The starting design is a 68-residue minibinder that rests its second and third helices against loops and strands of an Asp23/Gls24 family envelope stress response protein from Kribbella. All structures and outcomes described here are model predictions, not experimental results.

Target sequence: MLPPRPPGPLDSSPPDRTVDLPAGALADLAVAIWRLDTKLPDGAPGRRQAHAVRDALTDAGVETQAYDGVDFDPGLAIRVIAFQPTAGLQQERILETVRPAVSVRGAILTLAEVIVGVPVEKESA

Starting design: NKKEEKEFKKVLKAFRKRVKEKAKSYSEERREGLLMNSEEYEKYLIEAFKNGDIDAKEAKAYADRFLQ

The predicted pose of the binder on its target:
């Protein structure tokens, strides 16, 4: 068995090569950037850099998806971590994305984790 | 009370049966979502019943809405 050929000195523009990365590590990175991007207020120091990192992930095919405000359907490819009774709803609705879904080139890598509001029934007279 | 608990257990048993039946009509991806999320919904119903927030009749109404 021959060892792999080492790269030459001054070799390469790194953007054209691929490397193997644990899927869990990639998903955790994408989630961390999503949290940074959503938590920083408009105009805060670092906000532009957070956007740029998220854009770079998108350019590499790594996308995050949030579900805040989406009507809940039990067959959605999301993980509900809690159902909460919630006034004013007509049907179950996703109140908050705790963790976004992460996909790579269109394939879901990890599911979103969400909190879902449950309609409360008024007590009868 | 034991009578109310017995009725609640019947609601849960019916809910699990209906989930299995509905899962047969779903695509593979939607089936996984349904099974996972219905398990979490059952935990919600159990906790709400235990806390006195819902009775067995209300639990049935909630289960029916969830599976609509």
């Amino acid at each position: 068995m021959l060892p792999p050929r080492p790269p030459g000195p001054l070799d390469s523009s790194p953007p054209d090569r691929t490397v193997d990365l644990p899927a869990g590590a990639l998903a955790d990175l994408a989630v961390a950037i999503w949290r940074l991007d959503t938590k920083l207020p408009d105009g805060a120091p670092g906000r532009r850099q957070a956007h740029a990192v998220r854009d770079a992930l998108t350019d590499a095919g790594v996308e995050t998806q949030a579900y805040d405000g989406v009507d809940f359907d039990p067959g959605l490819a999301i993980r509900v971590i809690a159902f909460q009774p919630t006034a004013g709803l007509q049907q179950e609705r996703i109140l908050e994305t705790v963790r976004p879904a992460v996909s790579v080139r269109g394939a879901i890598l990890t599911l979103a984790e969400v909190i879902v509001g449950v309609p409360v029934e008024k007590e009868s007279a | 009370n034991k009578k109310e608990e017995k009725e609640f257990k019947k609601v849960l048993k019916a809910f699990r049966k209906r989930v299995k039946e509905k899962a047969k009509s779903y695509s593979e991806e939607r089936r996984e979502g349904l099974l996972m999320n219905s398990e979490e919904y059952e935990k919600y119903l159990i906790e709400a019943f235990k806390n006195g927030d819902i009775d067995a009749k209300e639990a049935k109404a909630y289960a029916d809405r969830f599976l609509q």

On binder helix 2, Arg30 forms a salt bridge with target Asp73, Leu34 makes a backbone hydrogen bond with target Pro74, and Asn37 bonds to the backbone of the same loop. Glu40, Tyr41 and Tyr44 gather around target Phe83. From helix 3, Phe66 lies against target Phe72, Pro74 and Phe83, while Arg65 pairs with target Glu92 and Glu121. Throughout, residues numbered up to 68 are the binder's and higher numbers are the target's. Each mutant is built on, and compared with, the best design so far, called the template.

Changing Arg30 to Phe and Tyr41 to Trp gives a mutant that ranks worse. Phe30 finds Leu76, Ala77 and Ile108 but cannot pair with Asp73, and Trp41 stays on Phe83 without the hydrogen bond to Glu92. The added nonpolar contact apparently does not repay the lost polar interactions.

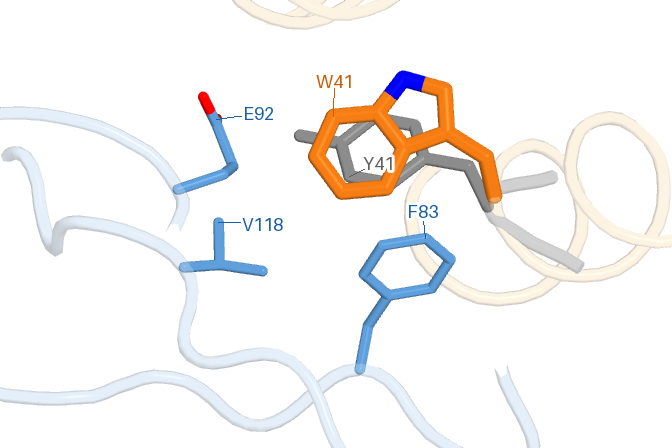
Tyr41 to Trp beside target Phe83, Glu92 and Val118, with the old side chain gray, the new one orange and target residues blue. These views use one predicted model apiece and draw its polar contacts as dashes; the description keeps to bonds found in a majority of the models.

With Phe66 to Leu, predicted binding is much weaker. Leucine still reaches Phe72 but loses Pro74 and Phe83, which suggests that this patch needs the breadth of an aromatic ring.

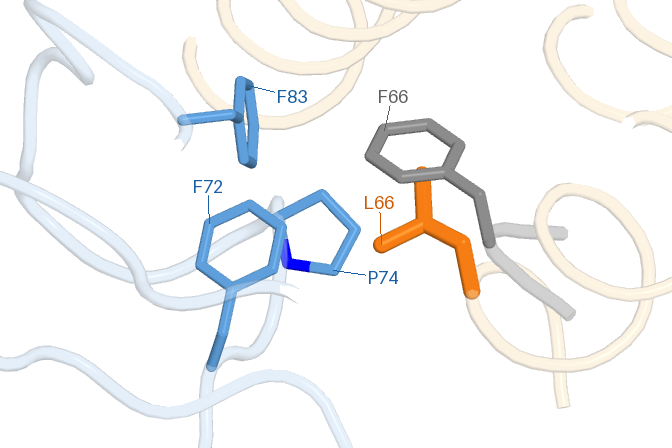
Phe66 to Leu, with target Phe72, Pro74 and Phe83.

The combination of Arg30 to His, Gly33 to Thr and Tyr62 to Leu is far inferior by the score. All three new side chains only graze the target. The Asp73 salt bridge and the packing of Tyr62 against Glu121 disappear, as does the backbone bond from Leu34 to Pro74. The damage cannot be assigned to one mutation.

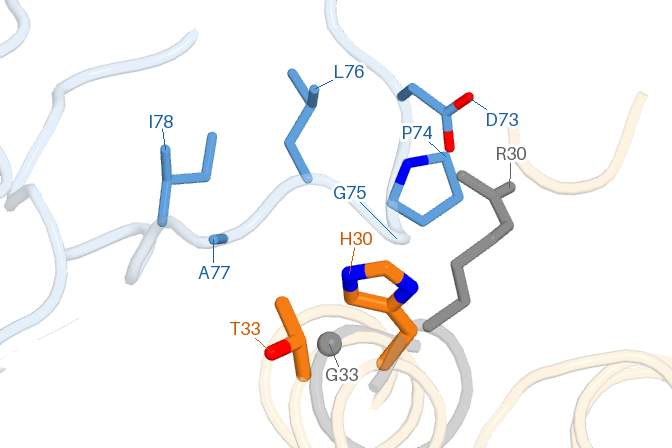
Gly33 to Thr and Arg30 to His along the target loop from Asp73 to Ile78.

A mutant carrying Arg30 to Tyr, Glu40 to Ile and Tyr41 to Leu ranks far worse. It has no reliable placement on the target, so its contacts cannot be read. Removing polar partners of both Asp73 and Glu92 is a plausible cause.

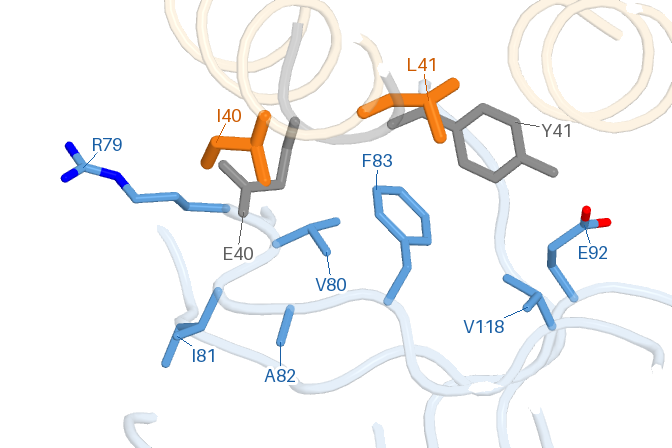
Glu40 to Ile and Tyr41 to Leu near target Val80, Phe83 and Glu92.

Leu34 to Lys makes predicted binding much weaker. The original leucine lies against Pro74, whereas the mutant's pose is uncertain. Lysine could in principle make the same backbone bond, so the loss probably comes from putting a charge where a nonpolar side chain meets the proline ring.

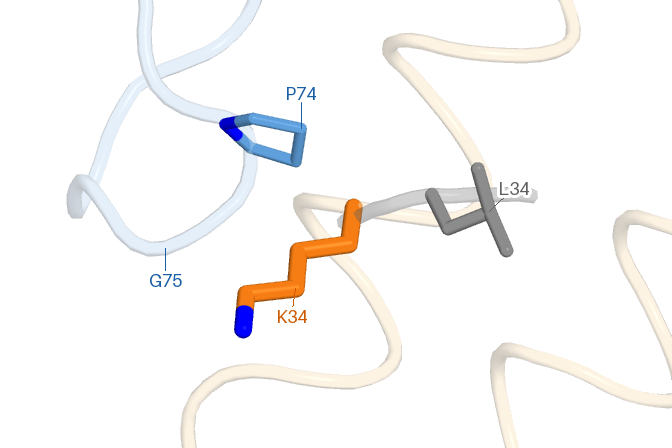
Leu34 to Lys beside target Pro74 and Gly75.

Pairing Leu34 to Ile with Arg65 to Lys ranks far worse. Ile34 keeps contact with Pro74, but both it and Asn37 lose their hydrogen bonds to that residue's backbone. The shorter Lys65 holds Glu121 while releasing Glu92 and Pro119. Both helices thus give up interactions, and either loss could matter.

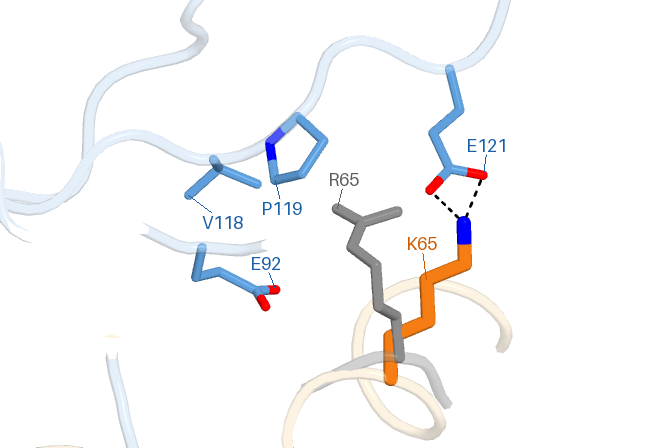
Arg65 to Lys among target Glu92, Pro119 and Glu121.

On its own, Tyr41 to Arg is far inferior by the score. Tyrosine rests on Phe83 and hydrogen bonds to Glu92. Although arginine might seem a natural partner for that acid, the mutant cannot be placed with confidence, and no contacts explain the result.

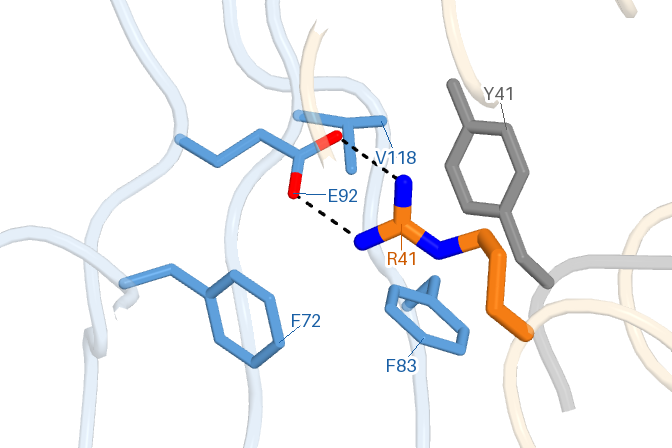
Tyr41 to Arg, with target Phe72, Phe83, Glu92 and Val118.

Leu34 to Ile together with Tyr44 to Phe leaves the ranking about level, and the starting design remains the template. Here Ile34 preserves the backbone bond to Pro74. Phe44 keeps Phe83 and Val118 and adds Pro85, while Tyr41 loses its bond to Glu92. Isoleucine can therefore be tolerated, which points to Lys65, or the pairing, as the earlier problem.

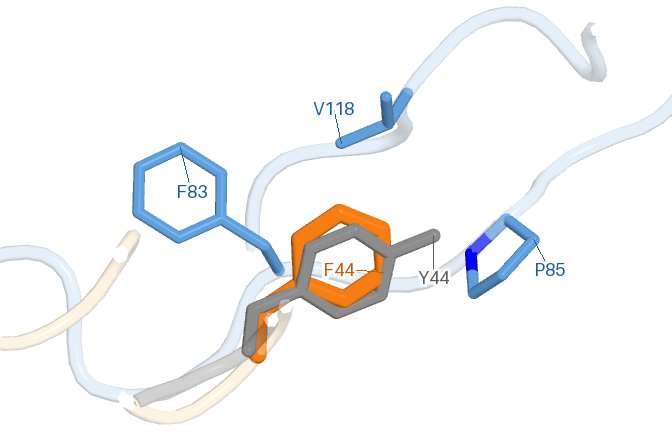
Tyr44 to Phe against target Phe83, Pro85 and Val118.

The mutant with Glu58 to Gln and Ala61 to Lys ranks better and becomes the template. Direct contacts explain little: neither original residue engages the target steadily, nor does Lys61, and Gln58 merely brushes Glu121. Removing an acid and adding a base may make helix 3 a better electrostatic match for the target's Glu121 and Glu123.

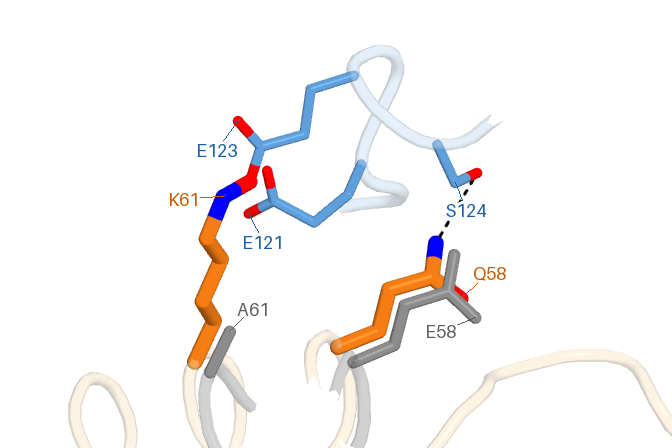
Glu58 to Gln and Ala61 to Lys near target Glu121, Glu123 and Ser124.

Predicted binding is much weaker after Glu40 to Tyr, Lys61 to Arg and Arg65 to Ile. No dependable pose emerges. Isoleucine cannot keep the template's salt bridge from position 65 to Glu92, and tyrosine may crowd Val80, Ile81 and Phe83, but these explanations remain conjecture.

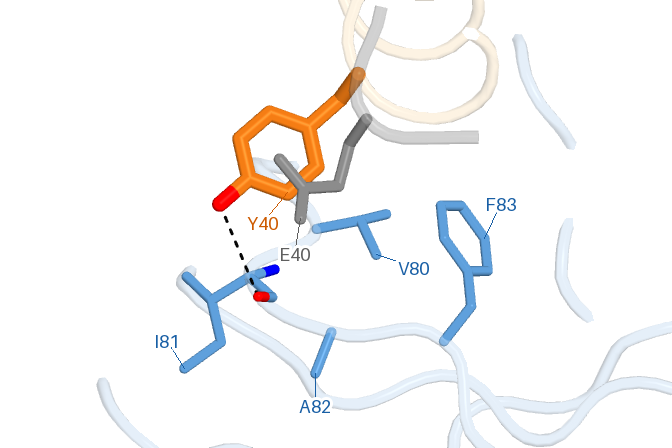
Glu40 to Tyr beside target residues Val80 through Phe83.

The single mutation Leu34 to Glu ranks far worse. As with lysine, the binder's position becomes uncertain. Since both charges fare badly while isoleucine can be accommodated, the site beside Pro74 appears to prefer a nonpolar side chain.

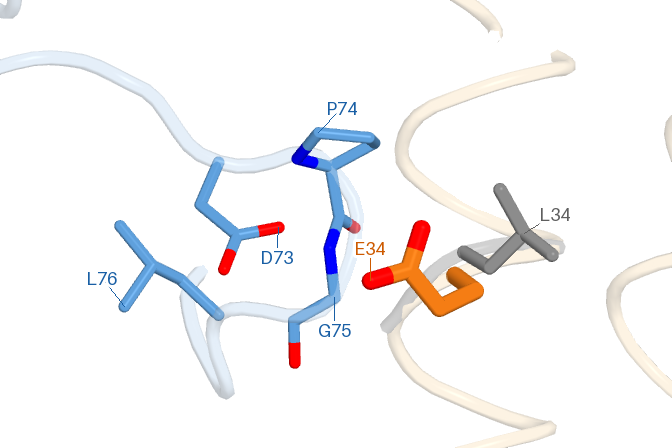
Leu34 to Glu, with the mutant laid onto the template's pose beside target Asp73, Pro74, Gly75 and Leu76.

Together, Arg30 to Thr, Glu40 to Pro and Lys61 to Tyr are far inferior by the score. Tyr61 gains a hydrogen bond to the Pro119 backbone and contact with Val120 and Glu121, but Thr30 gives up Asp73, and Phe66 slips off Phe72. Pro40 still touches Val80 and Phe83, although its lack of a backbone amide hydrogen may destabilize helix 2.

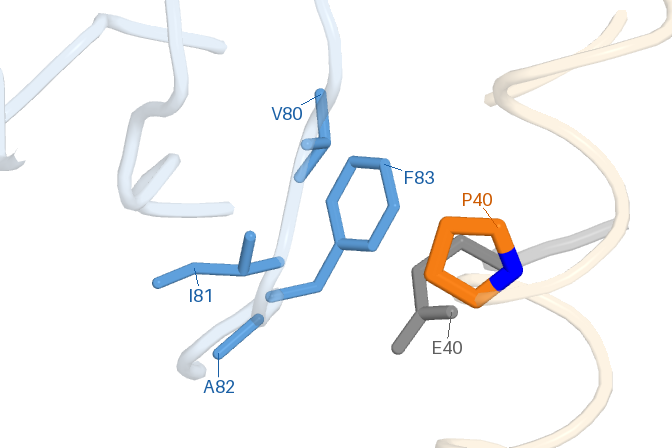
Glu40 to Pro, with target Val80, Ile81, Ala82 and Phe83.

With Gly33 to Asn, predicted binding is stronger, and the mutation is carried forward. Where glycine scarcely meets the target, asparagine settles against Gly75 and Leu76 and hydrogen bonds to their backbone. Its short amide seems well suited to an exposed loop, enough to outweigh losses elsewhere, including the bond from Tyr62 to the Glu121 backbone.

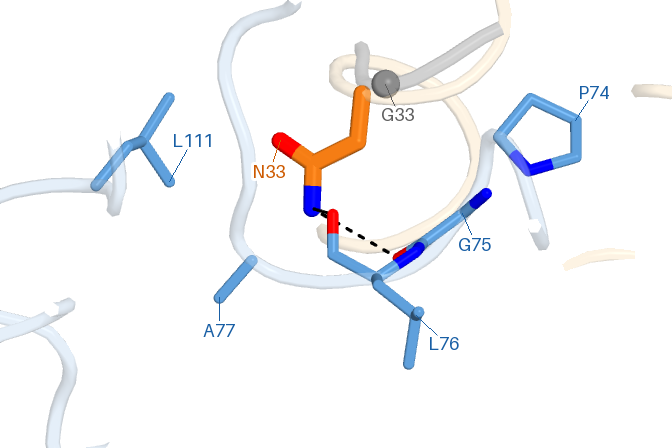
Gly33 to Asn near target Pro74, Gly75, Leu76 and Ala77.

Introducing Tyr41 to Arg, Asp55 to Thr and Lys57 to Arg makes little difference to the ranking, so the template stays. Arg41 now lies on Phe83 and forms a salt bridge with Glu92, while Thr55 and Arg57 make new hydrogen bonds to Glu123 and Ser124, respectively. These gains may be offset by losses that include Tyr44's contact with Val118 and a salt bridge that Lys61 makes to Glu121 in this template.

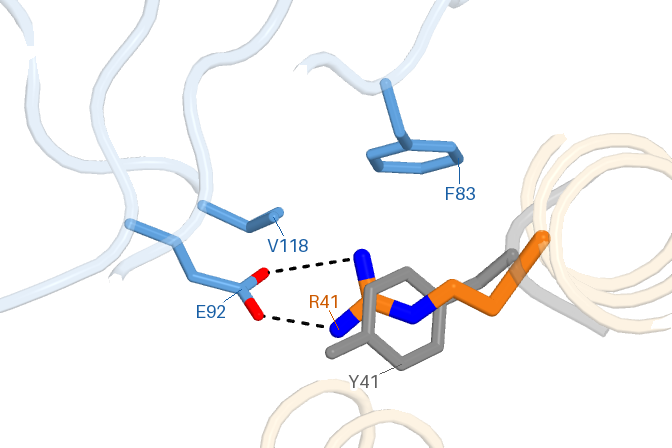
Tyr41 to Arg beside target Phe83, Glu92 and Val118.

The mutant combining Met36 to Arg, Glu40 to Ala and Tyr41 to Arg is superior by the score, and all three mutations enter the template. Arg36 retains methionine's contact with Leu111 and adds a hydrogen bond to the Ile78 backbone, despite approaching the like-charged Arg79. Ala40 largely withdraws from Val80 and Phe83. Arg41 keeps Phe83 and turns the hydrogen bond with Glu92 into a salt bridge. The new polar interactions and greater positive charge may both help, but no mutation can be credited alone.

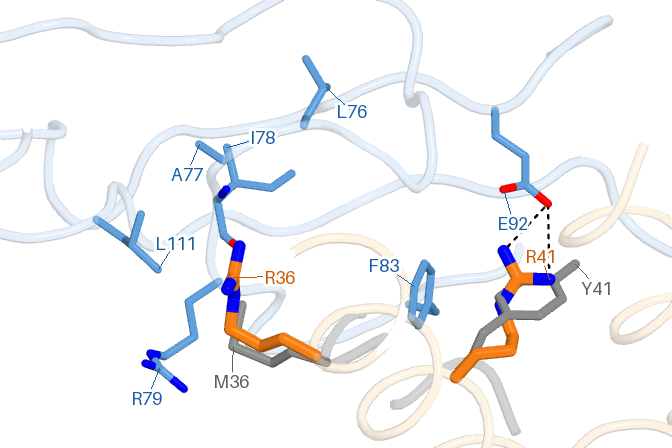
Met36 to Arg and Tyr41 to Arg, with target Ile78, Arg79, Phe83, Glu92 and Leu111.

Predicted binding is essentially unchanged by Tyr44 to Phe with Arg65 to Lys, and neither is retained. Phe44 covers Phe83 and Pro85 as tyrosine does, suggesting that the hydroxyl is dispensable. Lys65 again keeps Glu121 but loses Glu92 and Pro119, perhaps at less cost now that Arg41 pairs with Glu92.

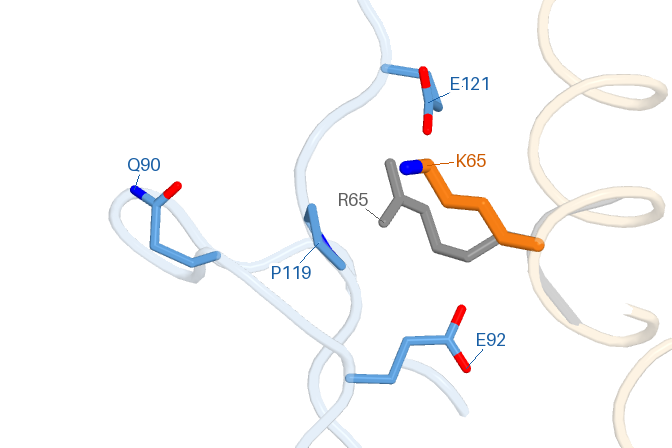
Arg65 to Lys near target Gln90, Glu92, Pro119 and Glu121.

Returning Arg41 to Tyr alongside Tyr44 to Phe ranks about the same, leaving the template in place. Tyr41 holds Phe83 without bonding to Glu92, but Arg65 takes up a salt bridge with that acid, and Phe44 adds contact with Val118. Positions 41 and 65 thus seem able to share the task of engaging Glu92.

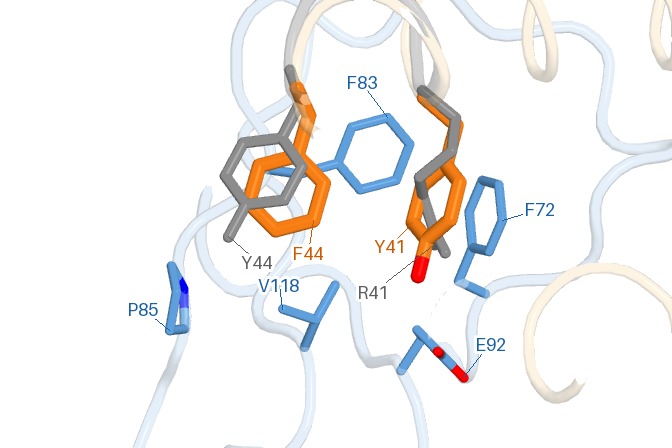
Arg41 to Tyr and Tyr44 to Phe among target Phe83, Pro85, Glu92 and Val118.

The best design overall carries Gly33 to Asn, Met36 to Arg, Glu40 to Ala, Tyr41 to Arg, Glu58 to Gln and Ala61 to Lys. It ranks far better than the starting design, and its interface is predicted with confidence.

Final design: NKKEEKEFKKVLKAFRKRVKEKAKSYSEERRENLLRNSEAREKYLIEAFKNGDIDAKQAKKYADRFLQ

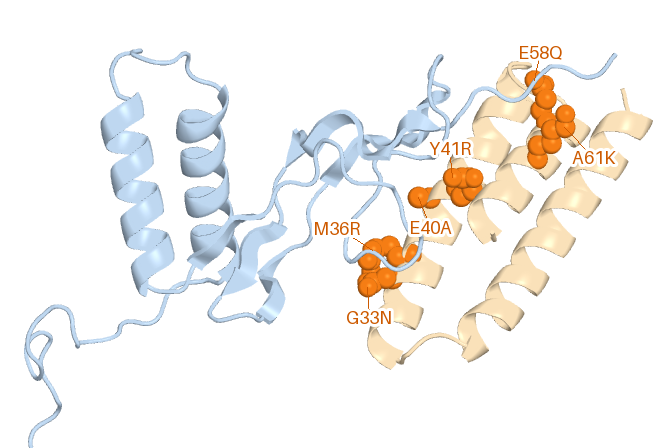
The whole final complex, with the target pale blue, the binder pale orange and side chains that differ from the start as orange spheres.

Against this target, the predictions favor a binder that grips the loop around Pro74 largely through its backbone. Asn33 and Asn37 supply short amides for this, Arg36 reaches Ile78, and a nonpolar residue at position 34, leucine or isoleucine, sits beside the proline. Arg30 adds the salt bridge to Asp73; every mutant lacking it ranks worse, although each also carries other mutations.

Around target Phe72, Phe83 and Pro85, the predictions favor aromatic rings: phenylalanine at position 66, and tyrosine or phenylalanine at 44. Position 41 covers Phe83 with tyrosine or, in the later backgrounds only, arginine. Target Glu92 appears to want a basic partner at 41 or 65, while the acidic stretch around Glu121 suits a neutral to positive face, formed by Gln58, Lys61, Tyr62 and Arg65. The clearest things to avoid are a charge at position 34 and a smaller, aliphatic residue at 66. Proline or bulky residues at 40, and leaving Glu92 without a basic partner, also look unfavorable, though that evidence comes only from combined mutations.